Scientist: The target is an acyl carrier protein from Actinomycetes: MSTEVVVEVVAQLLDVDEEELTAQRPLAAIAGWDSVNSLRVLVYLERELNVSLDYERFVAAQTVGDLAAITADAQRAGARP

The starting antibody Fv, numbered sequentially along each chain, is: VH: QVQLQQSGPRLVRPSQTLSLTCAISGDSISSSGIAWSWIRQSPSRGLEWLGRTRVGSSPRNYYAVSVKSRITVNPDTSRNQFTLQLNSVTPEDTALYYCARAPLRFSKGSAIDYWGQGTLVTVSS VL: QSALTQPASVSGSPGQSITISCTGTSSDIGLFEFLSWYQQHPDKAPKVLLYDVSKRPSGVSSRFSGSKSGNTASLTISGLQAEDQADYHCSSGPLISGYVFGGGTKLTVL

Structure prediction before any mutation:
């Protein structure tokens, strides 16, 4: 659920194949993962899921699985306008 | 060259299901990074995106909140087409319905690049 | 998501330049480049005019240009011609939840 949405967002924004985005995939290994695109991923996830993500955890994330966990935690805490 | 050809009934009774079909030529419904949408247009609400499907290794459908409880979009890969079903229609569902194609990837742009010809569906007793 | 706001109508004379606005939120317009414009003549499907704020597809006249400032995008038509009389729609496309459209603007060429 959260993992699938995160994978779709990253794949669409960075133009990479979803099959390459396993939970263990290091974010730094993804083509195009940089400070600008990581913030776009953050903002897009917040908009699409109507949640607020923990920014400090987000910037510390190292894998796709870390992003999925952050997203899942935010969805359990509830949507924000 | 991509073409989207629509078919389906133009008059539907209230409480029934509106069903439309979009046949694709010049592209495959299974094309990677492509979403296939239904959009409608009425004088009172303008253009409204209703929902989309994508096919492939990670198939997924998304629907607009306003119709989410009543809508289904189904791909048919064997016929290279996709359908709209909108249940429990009312006269407020009277509109010009379009099928549409759009890329999903940022590098391919954000526009809906191909539209069907449109089908005016009237919901009336 | 909130609808994008466009003026209901604008008019201009042949040869003039006109601008059509499209206002939304920061998440619809300001922060992203996912804004498109469509031209729709009577009894025809919409046709993409601009995408990614200002990019023109092949075959679209350079008289059509786009820009944005803050949460407002603008379509500018220079050298207005009679064939430009049409409805114009803006849209913002989230990648996975589809598109939000403006209410449309009827352009009359006088």
């Amino acid at each position: 659920m959260s993992t699938e949405v995160v994978v779709e967002v990253v794949a669409q924004l960075l133009d990479v194949d979803e099959e390459e985005l396993t939970a263990q995939r290091p974010l730094a290994a993804i083509a195009g993962w940089d400070s600008v695109n990581s913030l776009r991923v953050l903002v897009y996830l917040e908009r699409e899921l109507n949640v607020s993500l923990d920014y400090e955890r987000f910037v510390a994330a190292q894998t796709v699985g870390d992003l999925a966990a952050i997203t899942a935690d935010a969805q359990r805490a509830g949507a924000r306008p | 060259q991509v073409q989207l050809q629509q078919s389906g009934p133009r008059l539907v009774r209230p409480s029934q299901t509106l069903s439309l079909t979009c046949a694709i030529s010049g592209d495959s419904i299974s094309s990677s990074g492509i979403a296939w949408s239904w959009i409608r247009q009425s004088p009172s609400r303008g253009l409204e995106w209703l929902g989309r499907t994508r096919v492939g290794s990670s198939p997924r459908n998304y629907y607009a909140v306003s119709v989410k409880s009543r809508i289904t979009v189904n791909p048919d890969t064997s016929r290279n087409q996709f359908t709209l079903q909108l249940n429990s229609v009312t006269p407020e569902d009277t509109a010009l319905y379009y099928c549409a194609r759009a890329p999903l990837r940022f590098s391919k742009g954000s526009a809906i690049d191909y539209w069907g010809q449109g089908t005016l569906v009237t919901v009336s007793s | 998501q909130s609808a994008l706001t466009q003026p209901a109508s604008v008019s201009g004379s042949p040869g003039q330049s006109i601008t059509i606005s499209c206002t939304g939120t920061s998440s619809d317009i300001g922060l992203f480049e996912f804004l498109s414009w469509y031209q729709q003549h009577p009894d025809k499907a919409p046709k993409v005019l601009l995408y990614d704020v200002s990019k023109r597809p092949s075959g679209v006249s350079s008289r059509f240009s786009g820009s944005k400032s803050g949460n407002t995008a603008s379509l500018t038509i220079s050298g207005l011609q009679a064939e430009d009389q049409a409805d114009y729609h803006c849209s913002s496309g989230p990648l996975i939840s589809g598109y939000v459209f403006g209410g449309g603007t009827k352009l009359t060429v006088l």

Colleague: All structures and binding changes here come from computation, not measurement.

Scientist: Light F34 rests against target L13 and Y44. If the binder carries light F34M, does binding get stronger?

Colleague: No, predicted binding stays about the same. Methionine finds no steady contact, while heavy R105 gains a hydrogen bond to the target A11 backbone and light L31 meets target L39, perhaps compensating. The starting design remains the current lead.

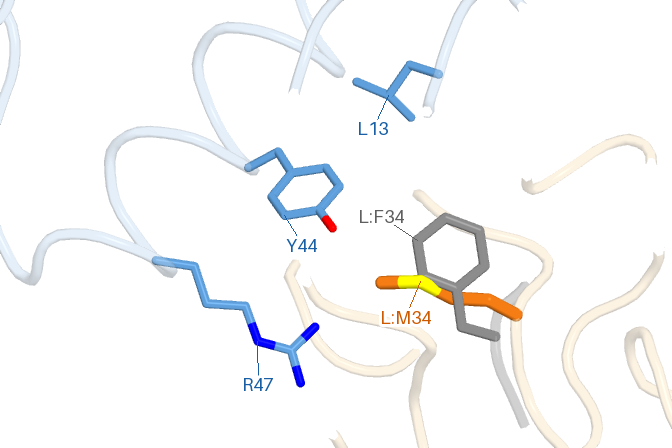
Light F34M, with the old side chain gray, the new one orange, and target L13, Y44 and R47 blue. In every panel, a dashed line is a polar contact in that particular model; the text follows the consensus of the predictions, so the two can differ.

Scientist: Light L95 lies against target Y44. In what direction, if any, does light L95N move binding?

Colleague: Downward, by prediction. The candidate has no reliable pose, but a polar amide is probably a poor substitute for leucine against an aromatic ring.

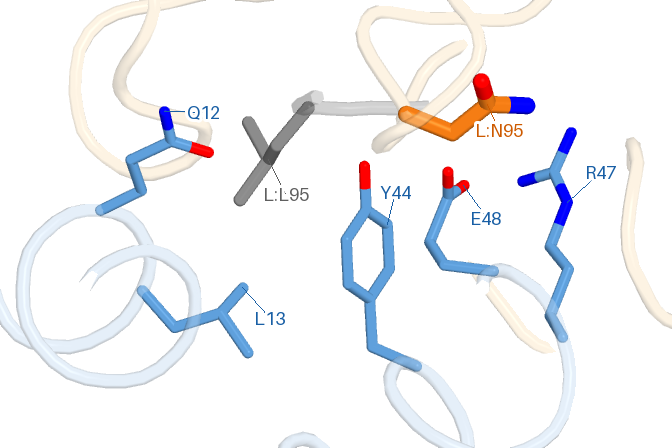
Light L95N laid onto the earlier pose, with target Q12, L13 and Y44.

Scientist: Heavy S58 and L104 graze target E18 and Q12, respectively. Heavy R105 forms salt bridges with target D15 and D17 and contacts V16. How would you characterise heavy S58T/L104I/R105K?

Colleague: Essentially unchanged predicted binding. Heavy K105 keeps only the target D17 bridge, heavy T58 brushes target E4, and the heavy I104 backbone hydrogen-bonds to target Q12. Gains and losses may cancel.

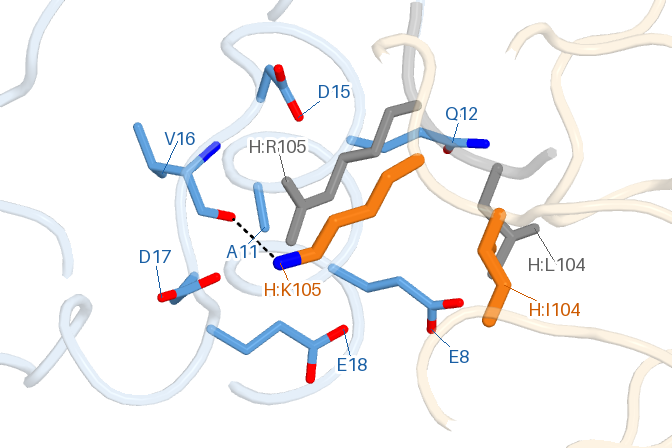
Heavy L104I/R105K with target Q12, D15, V16 and D17.

Scientist: Heavy R60 pairs with target E4 and E8, light P94 touches target Y44 and R47, and light S97 hydrogen-bonds to target E48. Does heavy R60I with light P94K/S97R make the association less stable?

Colleague: Yes, it is predicted to be far less stable, and no clear pose emerges. Removing a positive charge from two glutamates is a plausible cost, though any of the mutations could contribute.

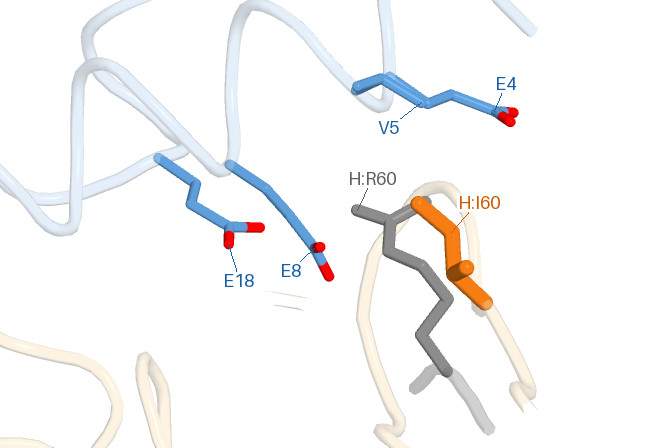
Heavy R60I with target E4, V5, E8 and E18.

Scientist: Heavy G33 has no steady contact, and light P94 sits against target Y44 and R47. If heavy G33N and light P94R are the only differences, does binding remain the same?

Colleague: Yes, roughly, as modelled. Heavy N33 also lacks a partner. Light R94 lies along target R47, where like-charge repulsion may offset the packing. Light L95 gains target V9, while light I96 loses target E8.

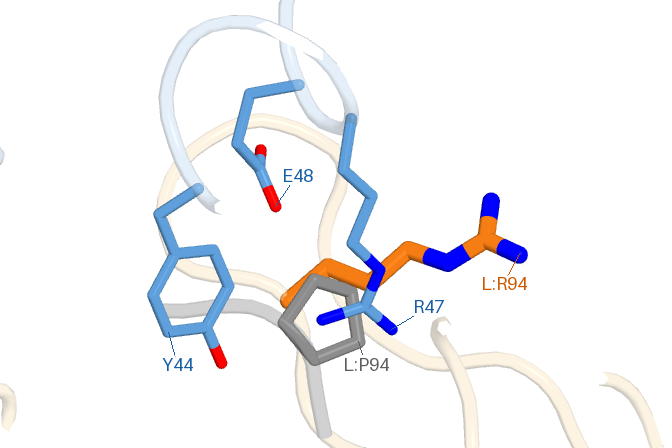
Light P94R with target Y44, R47 and E48.

Scientist: Suppose light P94R comes instead with heavy S110L, at a serine without steady target contact. Does that candidate bind less well than the current lead?

Colleague: No, it is expected to bind about as well. Heavy L110 makes no steady contact either. Light S92 and G93 gain hydrogen bonds to target R47, possibly balancing contacts that heavy R105 and S107 lose around target D15 and V16. Neither mutation is kept.

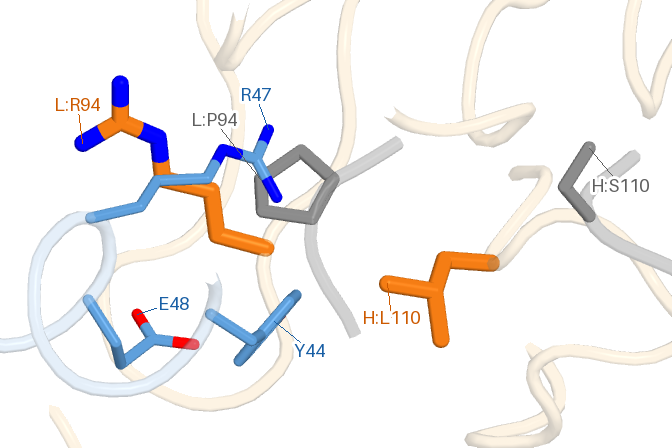
Light P94R and heavy S110L, with target Y44, R47 and E48.

Scientist: Light I96 nestles against target E8, V9 and E48, and light S97 hydrogen-bonds to that E48. With light I96R/S97H, does binding get stronger?

Colleague: No, it is predicted to weaken, leaving the pose uncertain. Despite the nearby acids, this spot may need compact packing more than a long, charged side chain, although the histidine could also be responsible.

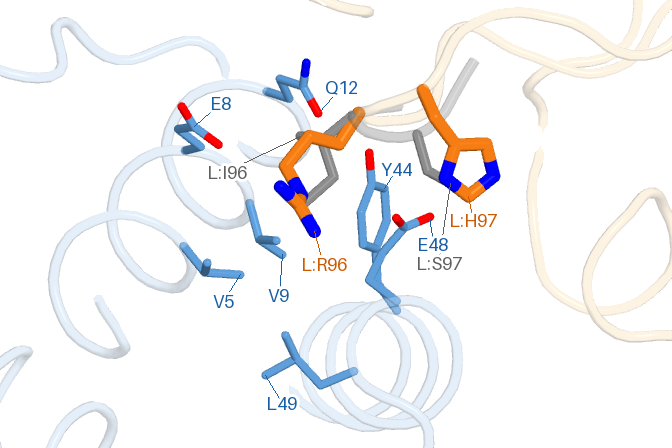
Light I96R/S97H with target V5, E8, V9 and E48.

Scientist: Heavy R54 forms a salt bridge with target E18. Which way does binding move with heavy R54T and light P94R/I96P, which also replaces the packing at target Y44, R47, E8, V9 and E48?

Colleague: Sharply downward in the prediction, with no dependable pose. Light P94R is tolerated in earlier candidates, so suspicion falls on the lost bridge or on how the mutations combine.

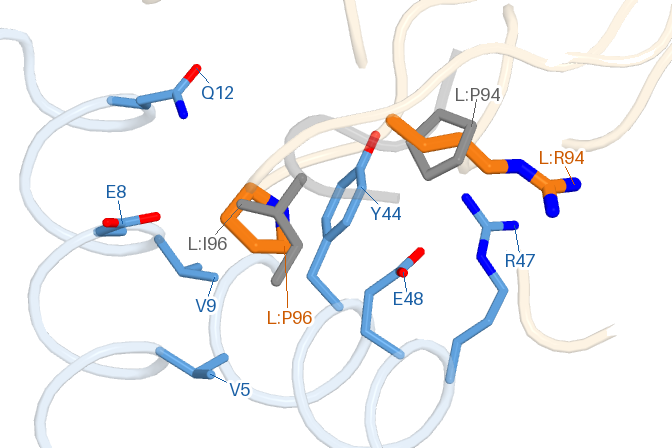
Light P94R/I96P with target V9, Y44, R47 and E48.

Scientist: Heavy S58 only skims target E18, light G93 has no steady partner, and light P94 still meets target Y44 and R47. What is the outcome of heavy S58R with light G93P/P94R?

Colleague: Improved predicted binding, making this the current lead. Heavy R58 lies against target E18 and forms a salt bridge. Light P93 grazes target Y44 and R47, and light R94 rests on that R47. The light I96 backbone gains a hydrogen bond to target E48, while heavy R52 loses its bridge to target E8. The new charge pair and a proline-stiffened loop may both help, but neither is isolated.

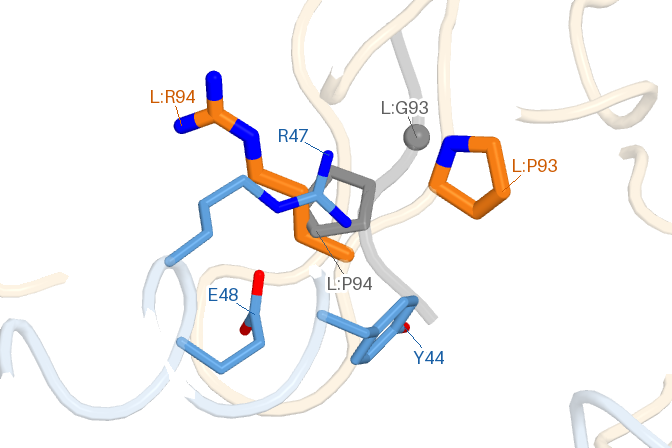
Light G93P/P94R with target Y44, R47 and E48.

Scientist: Now heavy F106 contacts target Q12 and L13, and light I96 contacts target V5 and E48. Does heavy F106R with light I96P destabilise the association?

Colleague: No, the modelled association becomes more stable, and both carry forward. Heavy R106 hydrogen-bonds to the backbone of target Q12 and L13, and through its own backbone to target D15. Light P96 fits against target V5, E8, V9 and E48, with a backbone hydrogen bond to target Q12. The bridge from heavy R52 to target E8 returns. Proline thus seems acceptable in this setting, though the gain belongs to the pair.

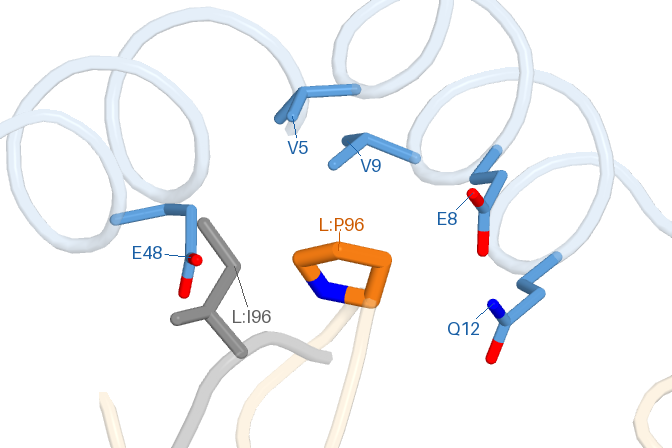
Light I96P, the old binder laid onto the new pose, with target V5, E8, V9, Q12 and E48.

Scientist: The light P93 backbone now hydrogen-bonds to target Y44. If light P93Y is the only difference, does binding remain the same?

Colleague: No, computed binding decreases. Tyrosine touches and hydrogen-bonds to target Q12, but light F32 loses target L13 and light P96 loses target V5. The larger, less constrained residue may disturb its neighbours' fit.

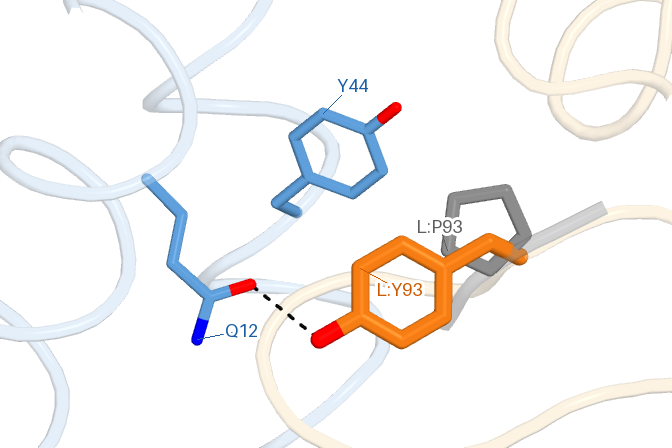
Light P93Y with target Q12 and Y44.

Scientist: Heavy R60 bridges target E4 and E8, light F34 touches target L13, and light R94 adjoins target R47. Does the candidate with heavy R60N and light F34I/R94T bind less well?

Colleague: Yes, far less well by prediction, and its pose is unresolved. Both candidates lacking heavy R60 fare badly, suggesting its salt bridges matter, although each carries other mutations.

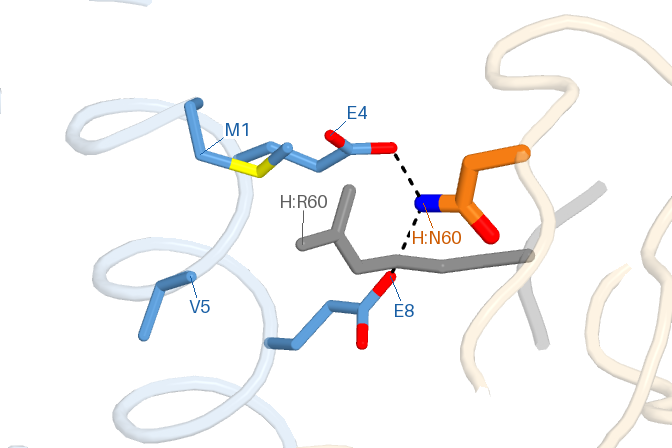
Heavy R60N with target M1, E4, V5 and E8.

Scientist: Heavy S110 still has no steady target contact. If the current lead takes heavy S110L alone, does binding get stronger?

Colleague: Yes, it is predicted to strengthen, and this becomes the current lead. Leucine has no steady contact to explain that. Elsewhere, heavy R58 gains a bridge to target E19, heavy R106 a backbone hydrogen bond with target Q12, and light L31 contact with target L39. Other contacts drop out, including the heavy R52 bridge. Leucine may reshape heavy CDR-H3 in a context-dependent way, since its earlier pairing with light P94R brings no gain.

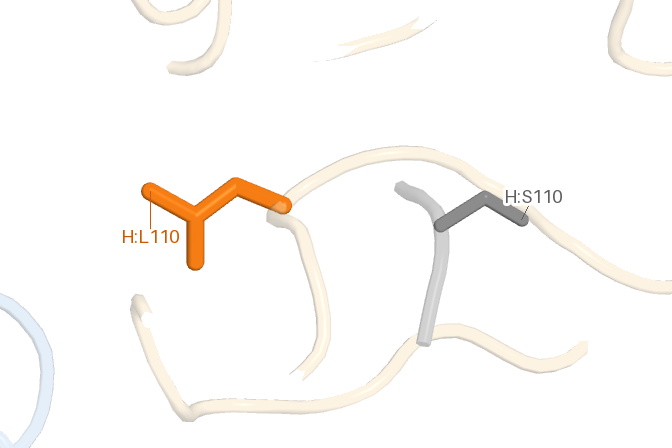
Heavy S110L, the old binder laid onto the new pose, with no target residue near enough to draw.

Scientist: Light S97 now just brushes target E48. In what direction, if any, does light S97K move binding?

Colleague: Steeply downward, as computed, even though lysine forms a salt bridge with target E48. Heavy Y62 loses that glutamate, heavy R58 loses target E19, and light L31 loses target L39. Accommodating the long side chain probably costs more than the charge pair returns.

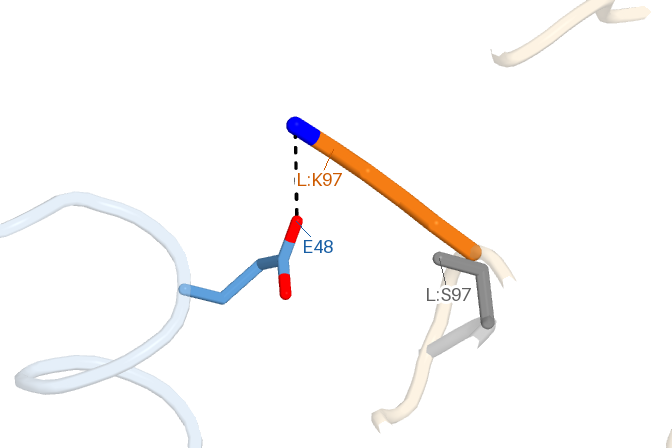
Light S97K with target E48.

Scientist: Light P93 makes only glancing contact with target Y44. How would you describe the outcome of light P93W?

Colleague: Greatly impaired predicted binding. Tryptophan hydrogen-bonds to target Q12, but heavy R106 loses its backbone bond there, heavy R58 its bridge to target E19, and heavy Y62 its contact with target E48. As with tyrosine, a bulky ring replacing proline seems to unsettle the wider interface.

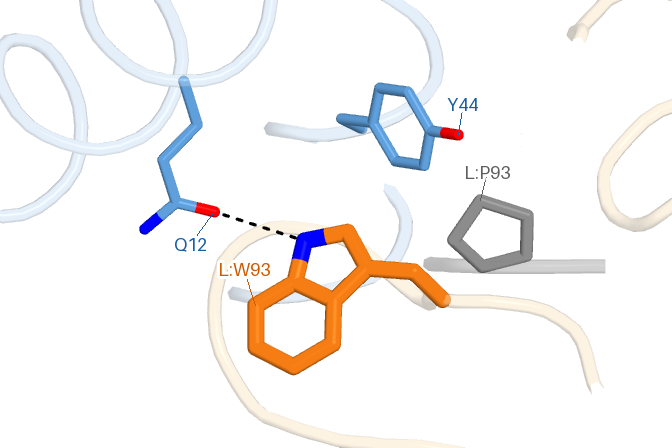
Light P93W with target Q12 and Y44.

Scientist: Heavy R58 pairs with target E18 and E19, and light L31 leans on target L39 and R40. Does heavy R58G with light L31R make the association less stable?

Colleague: Yes, predicted stability falls. Glycine gives up the bridges, light R31 keeps only a backbone hydrogen bond to target R40, and light S27 loses its backbone bond to target R47. Lost charge pairing and lost hydrophobic packing could each contribute.

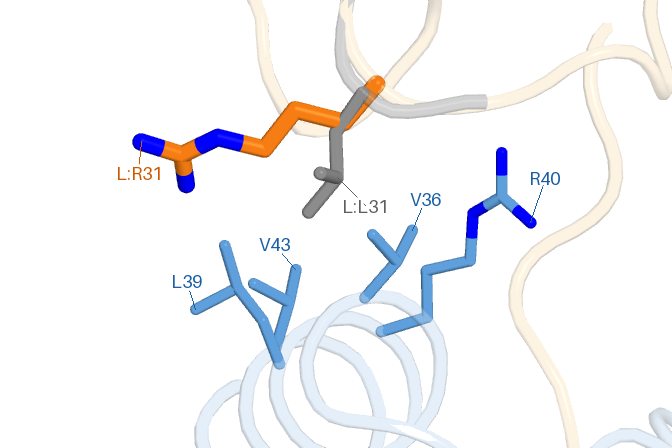
Light L31R with target V36, L39, R40 and V43.

Scientist: Which design comes out best overall?

Colleague: The one carrying heavy S58R/F106R/S110L and light G93P/P94R/I96P. It is predicted to bind far better than the start, with a confidently modelled interface: VH: QVQLQQSGPRLVRPSQTLSLTCAISGDSISSSGIAWSWIRQSPSRGLEWLGRTRVGSRPRNYYAVSVKSRITVNPDTSRNQFTLQLNSVTPEDTALYYCARAPLRRSKGLAIDYWGQGTLVTVSS VL: QSALTQPASVSGSPGQSITISCTGTSSDIGLFEFLSWYQQHPDKAPKVLLYDVSKRPSGVSSRFSGSKSGNTASLTISGLQAEDQADYHCSSPRLPSGYVFGGGTKLTVL

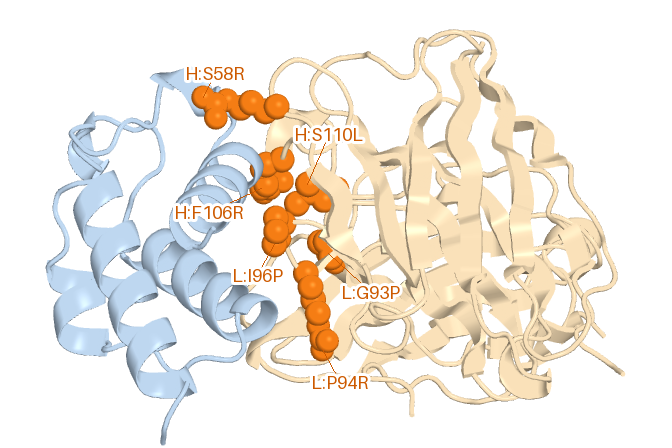
The final complex, target pale blue and binder pale orange, with side chains that differ from the start as orange spheres.

Scientist: So what does this target want from a binder?

Colleague: The predictions favor arginines facing its acidic surface: heavy R54, R58 and R60 at target E4, E8, E18 and E19, and heavy R105 at target D17, where lysine appears tolerable. Hydrogen bonds from heavy Y62, R106 and S107 to target E8, Q12 and D15, respectively, support them.

On the light chain, they favor hydrophobic side chains at L31, F32 and L95, covering target L13, L39, V43 and Y44, and compact light P96 against target V5 and V9. Acidic light D28 pairs with target R47, while light 34 tolerates methionine and light 94 arginine. Leucine at heavy 110 helps in the improved background, apparently indirectly.

They disfavor large aromatics at light 93, asparagine at light 95, lysine at light 97 and, with less certainty, removing the arginines at heavy 54, 58 or 60. A new salt bridge or hydrogen bond is not enough to raise predicted binding if the surrounding fit suffers.